# Design review: an antibody Fv against a NIPSNAP family protein

The starting design is an antibody Fv that sits across strands and neighbouring helices of a NIPSNAP family containing protein, mostly through its heavy chain. All structures and binding effects here are computed, not measured, and may be mistaken.

Target: MKTIQLRTYTIVDGEFDAFLEWWKEWMPRVRAAAGFGIEFAYAVRESNQFVWAVSIEGDEAAFLELESTYMASEGRAEAFAGVPQRVAVSKVGFVEALA

Starting design: VH: QVQLVQSGAEVKKPGASVKLSCKASGFFFAGSNISWVRQAPGQGLEWMGEIAIDLDATNYAQKFQGRVTITADTSTSTAYMELSSLRSEDTAVYYCARVKHIVVVVGGSIWYSYFDSWGQGTLVTVSS VL: DIQMTQSPSSLSASVGDKVTITCHASQGINNSLAWYQQKPGKAPKPLIYAASSLASGVPSRFSGGGSGADYTLTISSLQPEDFATYYCQQGNSDEFTFGQGTKVEIK

In silico complex, binder last:
């Protein structure tokens, strides 16, 4: 059983490339080290948006428990240390893969 | 059980600031979005802004830009809203609410965003 | 910013009546429309999300409809507990907005 969380960000004007460099440097390995898979990650430049999805093998309760542990982890703290706020709006929700 | 419990009523003079609290329980606070919505006496609902807690990302209604600050403390599961330079028209009940986002399309998503849980409200009275 | 206009501002009705409230958005909102019920001294309670989906615990006499810029809330047979003020809210843009409210009063 796979649980998938879709994450959609609107990036602060002028911060898009810096956000992408930070994301590529940190999120794949920090998320993997915490036990998440990354399903996809897309830069949508014409609307200044970044759309990506993370997953685990398990149900939604297991996902939320792992996310709670991740949020408190040293890896996440290191990834965000000294990072300016580059996300203006964030919408996050669970989804079902059809393909 | 999802709960949002707000701080008590406040009486302020014009020009002061007020900081309200909203303590959450029964859900994953750190991964949630919390909005603040106000209602002046006899009036409708007015959205002030929200915070995406995991990213510390704030989005304010243009009317309140520069006067409102929304923060969250994940260690206490508490959201805060501070409104500065108070005027008599800021007299209202202030609600915190959890934002629920429902998506139906991947890769070009349509989001149905609404407030699925509300605090009990905090009356702020601004008078001379 | 998306302006939300409800009609009527108020109405008087009897128990058992069918009540319809409309909500007009200043542009299309892709069914990102919620309805709330509010009683005096209480926080709003969600009724409908995604234009037509019932929120948890909401009786089936409540229904939502519409598309594009025009939406409705219908109460098929008004009950004593349904006398309240009703608000629509769009969730399509990054700045959420509410209609001005519709007060449903006992006749």
């Amino acid at each position: 059983m796979k649980t998938i969380q879709l994450r959609t960000y609107t990036i602060v004007d002028g911060e898009f490339d810096a956000f992408l460099e930070w994301w590529k440097e940190w999120m794949p390995r920090v998320r993997a080290a915490a036990g998440f898979g990354i399903e996809f990650a897309y830069a949508v430049r014409e609307s200044n948006q970044f759309v990506w999805a993370v997953s685990i093998e398990g149900d939604e309760a297991a996902f939320l428990e792992l996310e709670s542990t991740y949020m408190a982890s040293e890896g996440r703290a290191e990834a965000f240390a000294g990072v300016p706020q580059r996300v203006a709006v964030s919408k996050v929700g669970f989804v079902e893969a059809l393909a | 059980q999802v709960q949002l419990v707000q701080s008590g009523a406040e009486v302020k003079k014009p020009g002061a600031s007020v900081k309200l609290s909203c303590k959450a329980s029964g859900f994953f606070f750190a991964g949630s979005n919390i909005s603040w919505v106000r209602q002046a006496p006899g009036q409708g609902l007015e959205w002030m802004g929200e915070i995406a807690i995991d990213l510390d990302a704030t989005n304010y209604a243009q009317k309140f830009q520069g006067r409102v600050t929304i923060t969250a403390d994940t260690s206490t599961s508490t959201a805060y809203m501070e409104l500065s330079s108070l005027r008599s028209e800021d007299t209202a009940v202030y609600y915190c609410a959890r934002v629920k986002h429902i998506v139906v399309v991947v890769g070009g998503s349509i989001w149905y965003s609404y407030f699925d849980s509300w605090g009990q409200g905090t009356l702020v009275t601004v008078s001379s | 910013d998306i302006q939300m206009t409800q009609s009527p501002s108020s109405l008087s009705a009897s128990v058992g009546d069918k009540v319809t409230i409309t909500c007009h958005a200043s542009q299309g909102i892709n069914n990102s429309l919620a309805w709330y019920q509010q009683k005096p001294g209480k926080a709003p309670k969600p009724l409908i999300y995604a234009a037509s989906s019932l929120a948890s615990g909401v009786p089936s006499r409540f229904s939502g409809g519409g598309s594009g810029a025009d939406y409705t809330l219908t109460i098929s047979s008004l009950q004593p507990e349904d006398f309240a003020t009703y608000y629509c809210q769009q969730g399509n843009s990054d700045e959420f907005t509410f209609g001005q409210g519709t007060k449903v009063e006992i006749k």

H: and L: mark the binder's heavy and light chains, each numbered sequentially, and unprefixed residues belong to the target. CDR-H1 meets helix residues E67 and S68 and strand residue S90. CDR-H2 lies between R7, M71 and the loop carrying Q85 and V87. CDR-H3 covers the strands around L6, T8 and K91, while L:D94 rests against V89. Each mutant is compared with its parent, the best design up to that point.

## 1. H:D54E, H:S109N and L:G91S

This mutant changes D to E at position H:54, S to N at H:109 and G to S at L:91. The thing to know is that it is predicted to strengthen the interaction, so it becomes the parent.

In CDR-H2, H:D54 forms a salt bridge with R7, packs on M71 and hydrogen-bonds through the backbone to R76. Glutamate keeps all this and also reaches R31, though it remains near the like-charged E67. H:N109 only grazes the target, and L:S91 loses a faint contact with K91. The longer acid is the likeliest source of the gain, but it is not tested alone.

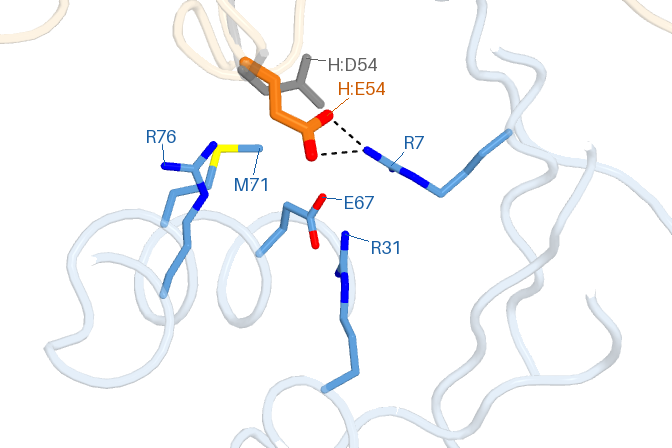
H:D54E is shown with R7, R31, E67, M71 and R76, with the old side chain gray, the new one orange and target residues blue. Here and below, any dashes link polar atoms that lie close in one sampled model; some don't hold up in repeat predictions, and the text doesn't count them.

## 2. H:F28P and H:A57F

The variant with F to P at position H:28 and A to F at H:57 is a far weaker predicted binder than the parent, which stays.

In the parent, H:F28 lies along the helix at E67, S68 and M71, and H:A57 packs on V87. The mutant cannot be placed reliably, so its contacts are unknown. Proline may distort CDR-H1, or phenylalanine may crowd a space suited to alanine.

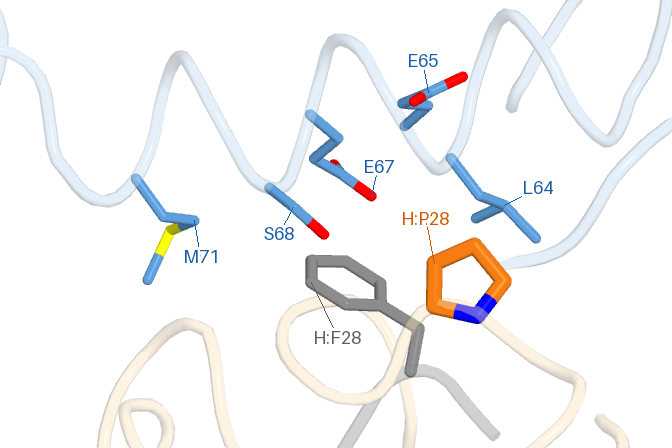
H:F28P is shown with target residues L64, E65, E67, S68 and M71.

## 3. H:E54G and H:T58L

Think of E to G at position H:54 with T to L at H:58 as a large predicted downgrade to binding. Neither is kept.

No dependable binding pose emerges. H:T58 only brushes A88 in the parent, whereas H:E54 pairs with R7 and R31. Glycine removes that charge and makes the loop more flexible, so it is the more plausible cause.

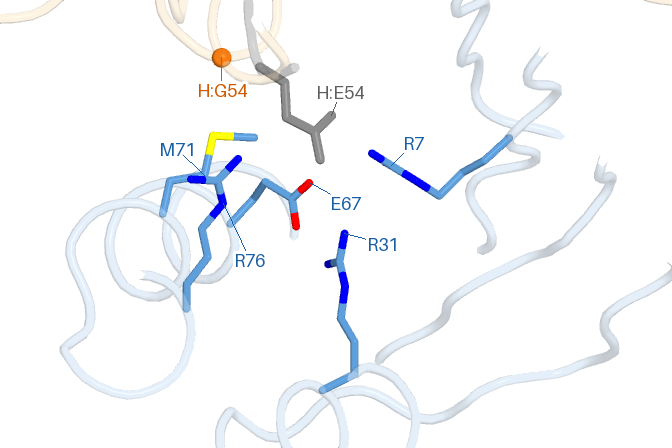
H:E54G, laid onto the parent's pose, is shown with R7, R31, E67, M71 and R76.

## 4. H:G31Y, H:E54D and H:L55I

Together, G to Y at position H:31, E to D at H:54 and L to I at H:55 are computed to weaken binding sharply. The parent stands.

The mutant's placement is uncertain. Aspartate fits in the starting design, so it is unlikely to explain this alone. Tyrosine adds bulk where glycine just reaches M71 and V92, and isoleucine changes the branching of a side chain fitted against Y9, F80 and V87. Either might disrupt the fit.

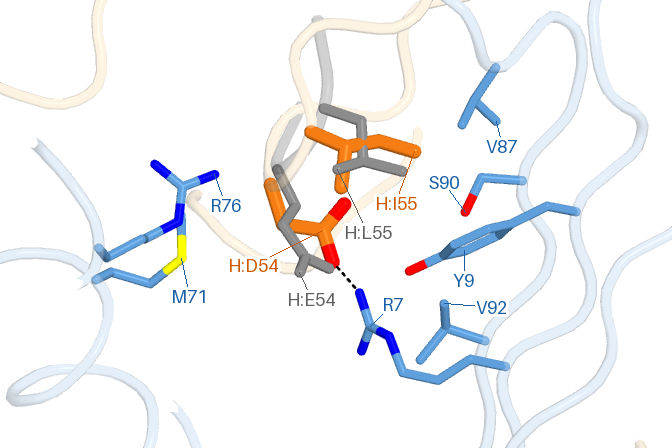
H:L55I and H:E54D are shown with R7, Y9, M71, R76, V87, S90 and V92.

## 5. H:F28L and H:L55A

Provided F to L at position H:28 and L to A at H:55 are both present, the binder's hold is expected to loosen greatly. Both are dropped.

H:L28 keeps E67 and S68 but misses M71. H:A55 retains V87 and the backbone hydrogen bond to Q85 but cannot reach Y9 or F80. Both replacements shrink hydrophobic side chains, and new packing of H:A57 on A88 apparently cannot make up for it.

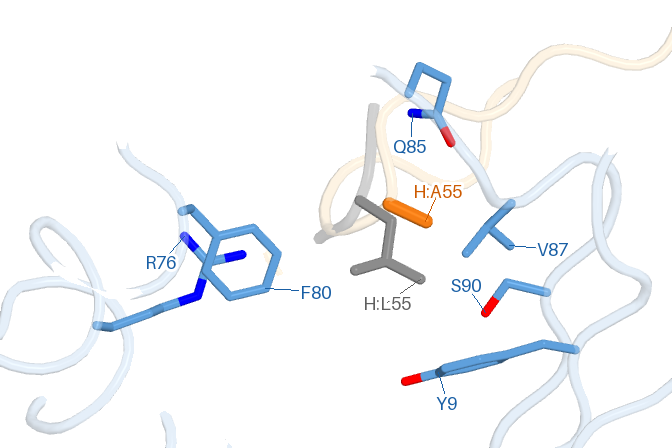
H:L55A is shown with Y9, R76, F80, Q85, V87 and S90.

## 6. H:A30E, H:G31R and H:S113M

This mutant combines A to E at position H:30, G to R at H:31 and S to M at H:113. The point to know is that it severely weakens the modelled interaction, and it is set aside.

H:R31 gains a salt bridge with E67, H:E30 skims M71 as alanine does, and H:M113 loses serine's light touch on K91. These contacts do not explain the drop, but they show that an added salt bridge need not improve a design.

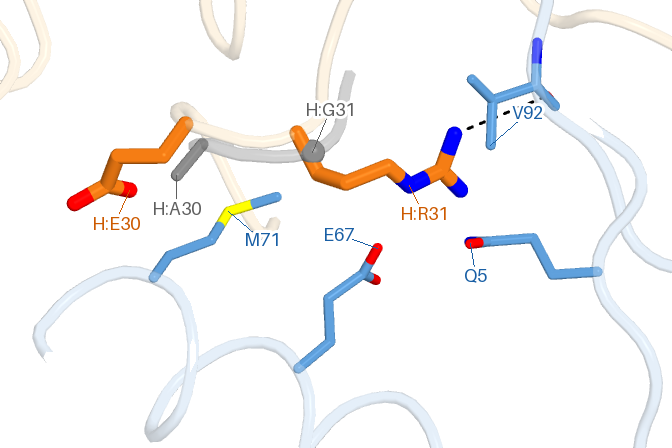
H:G31R and H:A30E are shown with Q5, E67, M71 and V92.

## 7. H:N33R, H:E50R and H:S113A

With N to R at position H:33, E to R at H:50 and S to A at H:113, the mutant is a much weaker predicted binder than the parent and is not retained.

H:R33 trades asparagine's hydrogen bond to the S90 backbone for packing on V92, while H:R50 and H:A113 have no steady contact. H:N59 and H:H101 gain hydrogen bonds to the backbones of A88 and V92, but H:E54 loses R31, and H:L55 and H:D56 lose their bonds to Q85. Long, positive side chains near an already basic surface may be displacing CDR-H2.

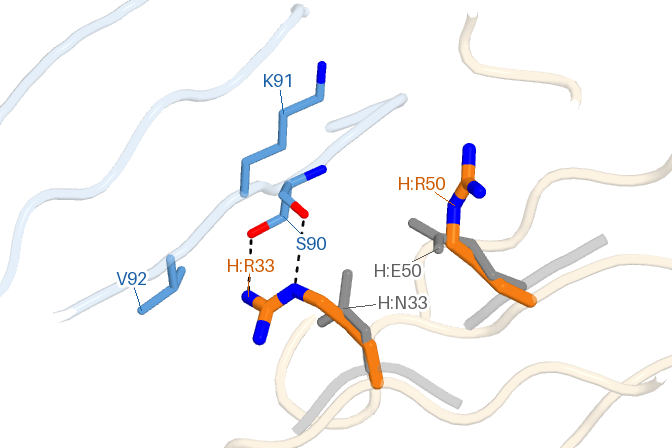
H:N33R and H:E50R are shown with S90, K91 and V92.

## 8. H:L55Q and L:D94F

Think of L to Q at position H:55 plus D to F at L:94 as a major downgrade to predicted binding. The parent is unchanged.

H:Q55 keeps V87 and hydrogen-bonds to S90, but gives up Y9, F80 and the Q85 bond. In the parent, L:D94 packs on V89 and forms a salt bridge with K91. Phenylalanine does neither, and H:N59 also leaves V89. Each replacement seems mismatched, with a polar group at a hydrophobic patch and a nonpolar ring in place of a lysine's partner.

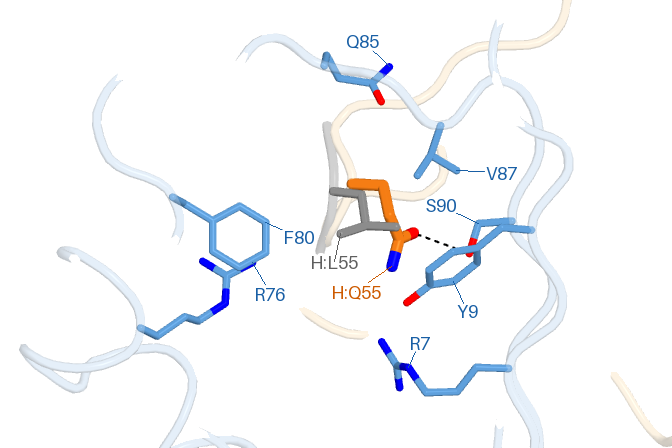
H:L55Q is shown with R7, Y9, R76, F80, Q85, V87 and S90.

## 9. H:N33F and H:E54M

In the computed comparison, N to F at position H:33 with E to M at H:54 weakens binding greatly. Neither carries forward.

The modelling settles on no trustworthy pose. Phenylalanine's side chain cannot hydrogen-bond to the S90 backbone, and methionine has glutamate's reach without the charge that pairs with R7 and R31. Either loss could account for the result.

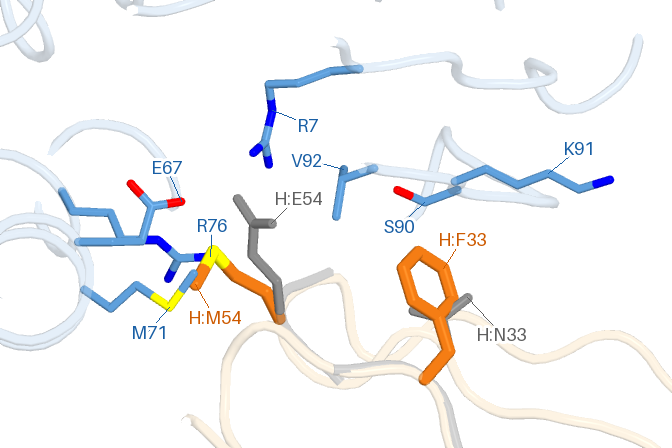
H:E54M and H:N33F, laid onto the parent's pose, are shown with R7, E67, M71, R76, S90, K91 and V92.

## 10. H:F28Y and H:G31D

Given F to Y at position H:28 and G to D at H:31, the binder's hold is predicted to loosen, so the parent remains.

H:Y28 packs on L64 instead of E67, S68 and M71. H:D31 packs on L64 and E67, bringing like charges together. Repulsion and the shifted ring may both contribute, although charge cannot be a general explanation at H:31, since the arginine mutant also falls behind.

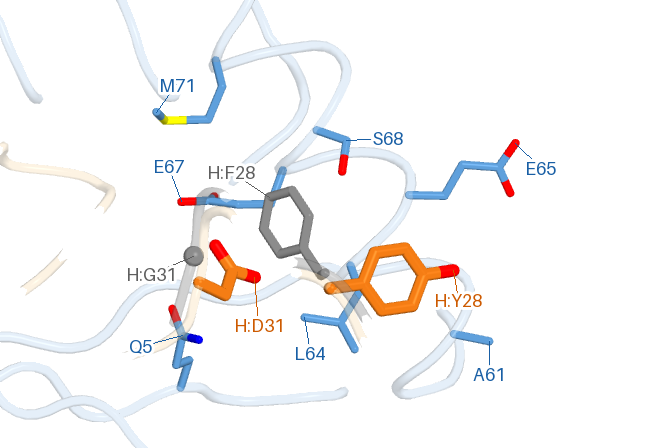
H:F28Y and H:G31D are shown with Q5, A61, L64, E65, E67, S68 and M71.

## 11. H:F28G and H:W111Y

What matters about F to G at position H:28 with W to Y at H:111 is that the pair weakens the predicted interaction. It is discarded.

H:G28 has no lasting contact with the helix. In CDR-H3, H:Y111 preserves tryptophan's hydrogen bond to T8 and its packing on T8, K91 and V92, but misses L6 and G93. H:A57 also loses V87. The smaller ring appears to be only a partial substitute, though its cost cannot be separated from that of losing H:F28.

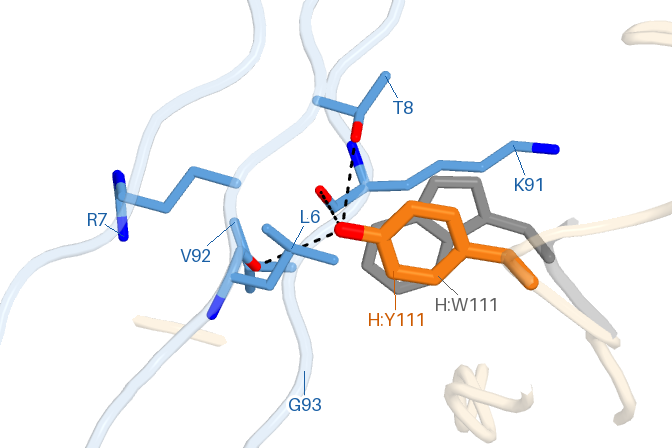
H:W111Y is shown with L6, R7, T8, K91, V92 and G93.

## 12. H:E54Y, H:D56A and H:S113G

The variant carrying E to Y at position H:54, D to A at H:56 and S to G at H:113 is expected to be a far weaker binder than the parent, which is kept.

Its position on the target is unresolved. H:D56 bonds to Q85 through the backbone, which alanine could in principle preserve, and H:S113 hardly meets K91. Suspicion falls mainly on the bulky, uncharged tyrosine beside R7 and R31.

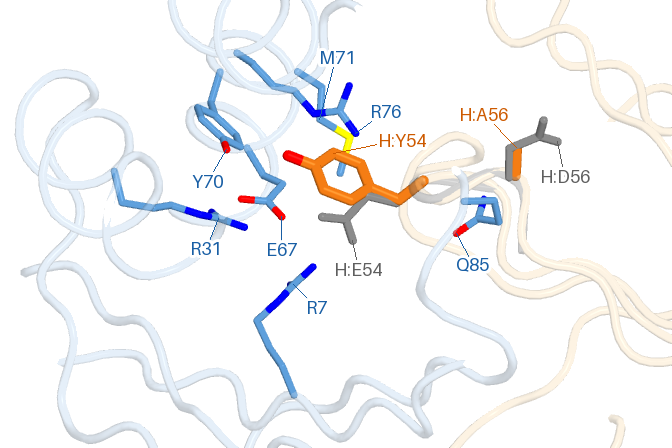
H:E54Y and H:D56A, laid onto the parent's pose, are shown with R7, R31, E67, Y70, M71, R76 and Q85.

## 13. H:E54R and H:S113A

Think of E to R at position H:54 with S to A at H:113 as a steep downgrade to modelled binding. Both are left behind.

No reliable complex is obtained. Arginine might pair with E67, but it would also face R7, R31 and R76. Along with the glycine, methionine and tyrosine mutants, this suggests that the site favors an acid, although each includes other replacements.

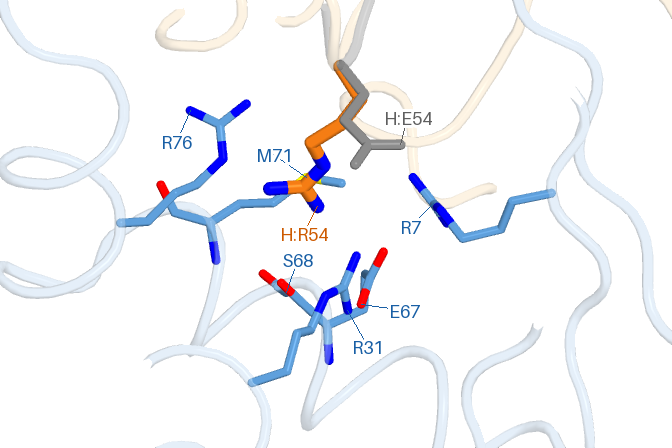
H:E54R, laid onto the parent's pose, is shown with R7, R31, E67, S68, M71 and R76.

## 14. H:L55V and H:V103I

Computationally, L to V at position H:55 with V to I at H:103 weakens binding, and the parent holds its place.

Like alanine, H:V55 keeps V87 and the Q85 bond but falls short of Y9 and F80. H:I103 keeps L6 and loses V95. H:A57 gains A88, while H:F28 slips off M71. Both replacements remain hydrophobic, so side-chain shape probably matters as well as character.

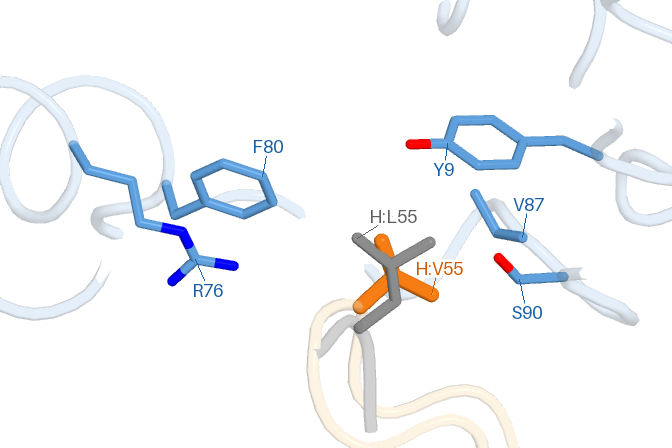
H:L55V is shown with Y9, R76, F80, V87 and S90.

## 15. H:S113R and L:D94N

Provided S to R at position H:113 accompanies D to N at L:94, the predicted hold loosens considerably. The pair is not adopted.

L:N94 still packs on V89 but cannot form the salt bridge with K91, and H:R113 now presses against that lysine. H:H101 gains a hydrogen bond to the V92 backbone. Removing an acid while adding a base probably makes the surroundings of K91 less favorable.

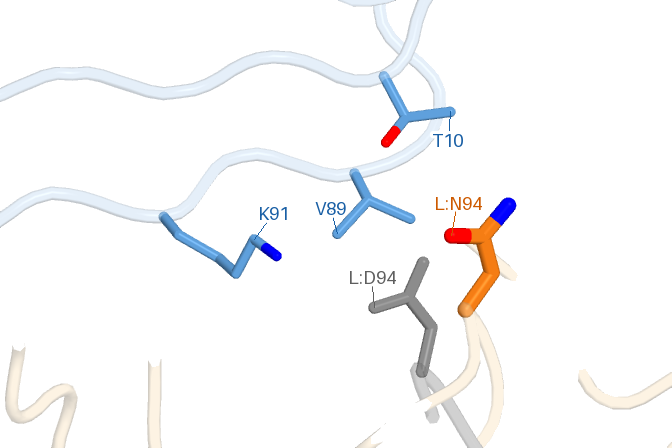
L:D94N is shown with T10, V89 and K91.

## 16. H:N59W and H:H101Y

The thing to know about N to W at position H:59 with H to Y at H:101 is that the pair is predicted to strengthen the interaction. Both are kept.

H:W59 packs on V89 and H:Y101 on K91, the same partners as before, and H:A52 now packs on S90. Larger aromatic faces may cover the valine and the lysine's hydrocarbon stem more fully. Neither replacement can take the credit alone.

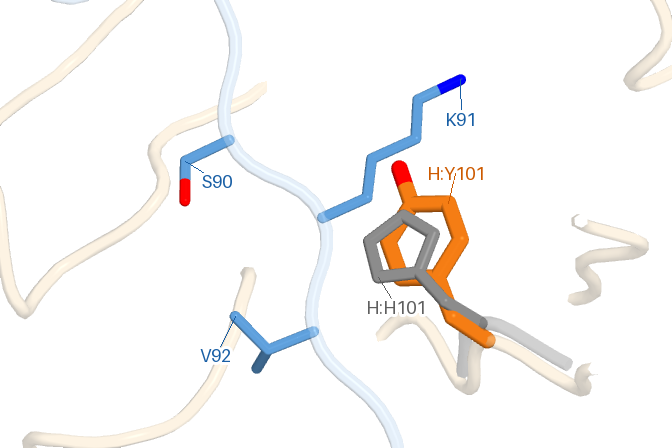
H:H101Y is shown with S90, K91 and V92.

## The resulting design

The best design carries H:D54E, H:N59W, H:H101Y, H:S109N and L:G91S. It is predicted to bind better than the start, with a confidently modelled interface.

Final design: VH: QVQLVQSGAEVKKPGASVKLSCKASGFFFAGSNISWVRQAPGQGLEWMGEIAIELDATWYAQKFQGRVTITADTSTSTAYMELSSLRSEDTAVYYCARVKYIVVVVGGNIWYSYFDSWGQGTLVTVSS VL: DIQMTQSPSSLSASVGDKVTITCHASQGINNSLAWYQQKPGKAPKPLIYAASSLASGVPSRFSGGGSGADYTLTISSLQPEDFATYYCQQSNSDEFTFGQGTKVEIK

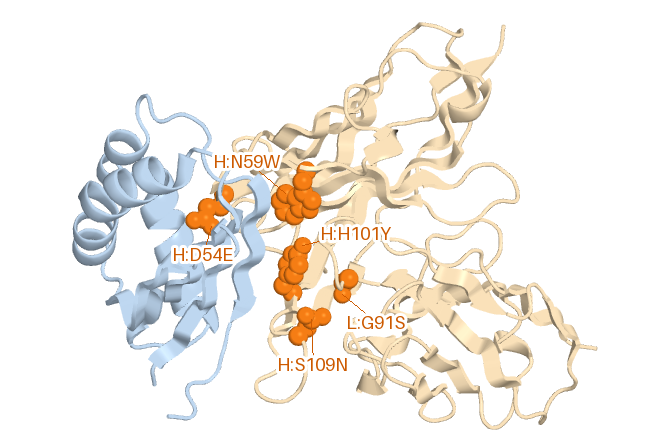
The whole final complex shows the target in pale blue, the binder in pale orange and the side chains that differ from the start as orange spheres.

## What this target wants

Because every mutant combines replacements, preferences at single positions are inferences. In CDR-H2, the predictions favor an acid at H:54, preferably glutamate to reach both R7 and R31, and leucine at H:55 to span Y9, F80 and V87, with the backbone bonds to Q85 intact.

Along the strands, they favor H:N33 bonding to the S90 backbone, aromatics at H:59 and H:101 over V89 and K91, H:V103 against L6 and V95, and the broad ring of H:W111. K91 is best met by an acid at L:94. On the helix, phenylalanine at H:28 is preferred, with glycine left at H:31.

The predictions argue against removing either acid, shortening H:55 or making it polar, shrinking the aromatics, and adding arginine near R7, R31 or K91. A new hydrogen bond or salt bridge is not expected to help much if it costs the existing fit.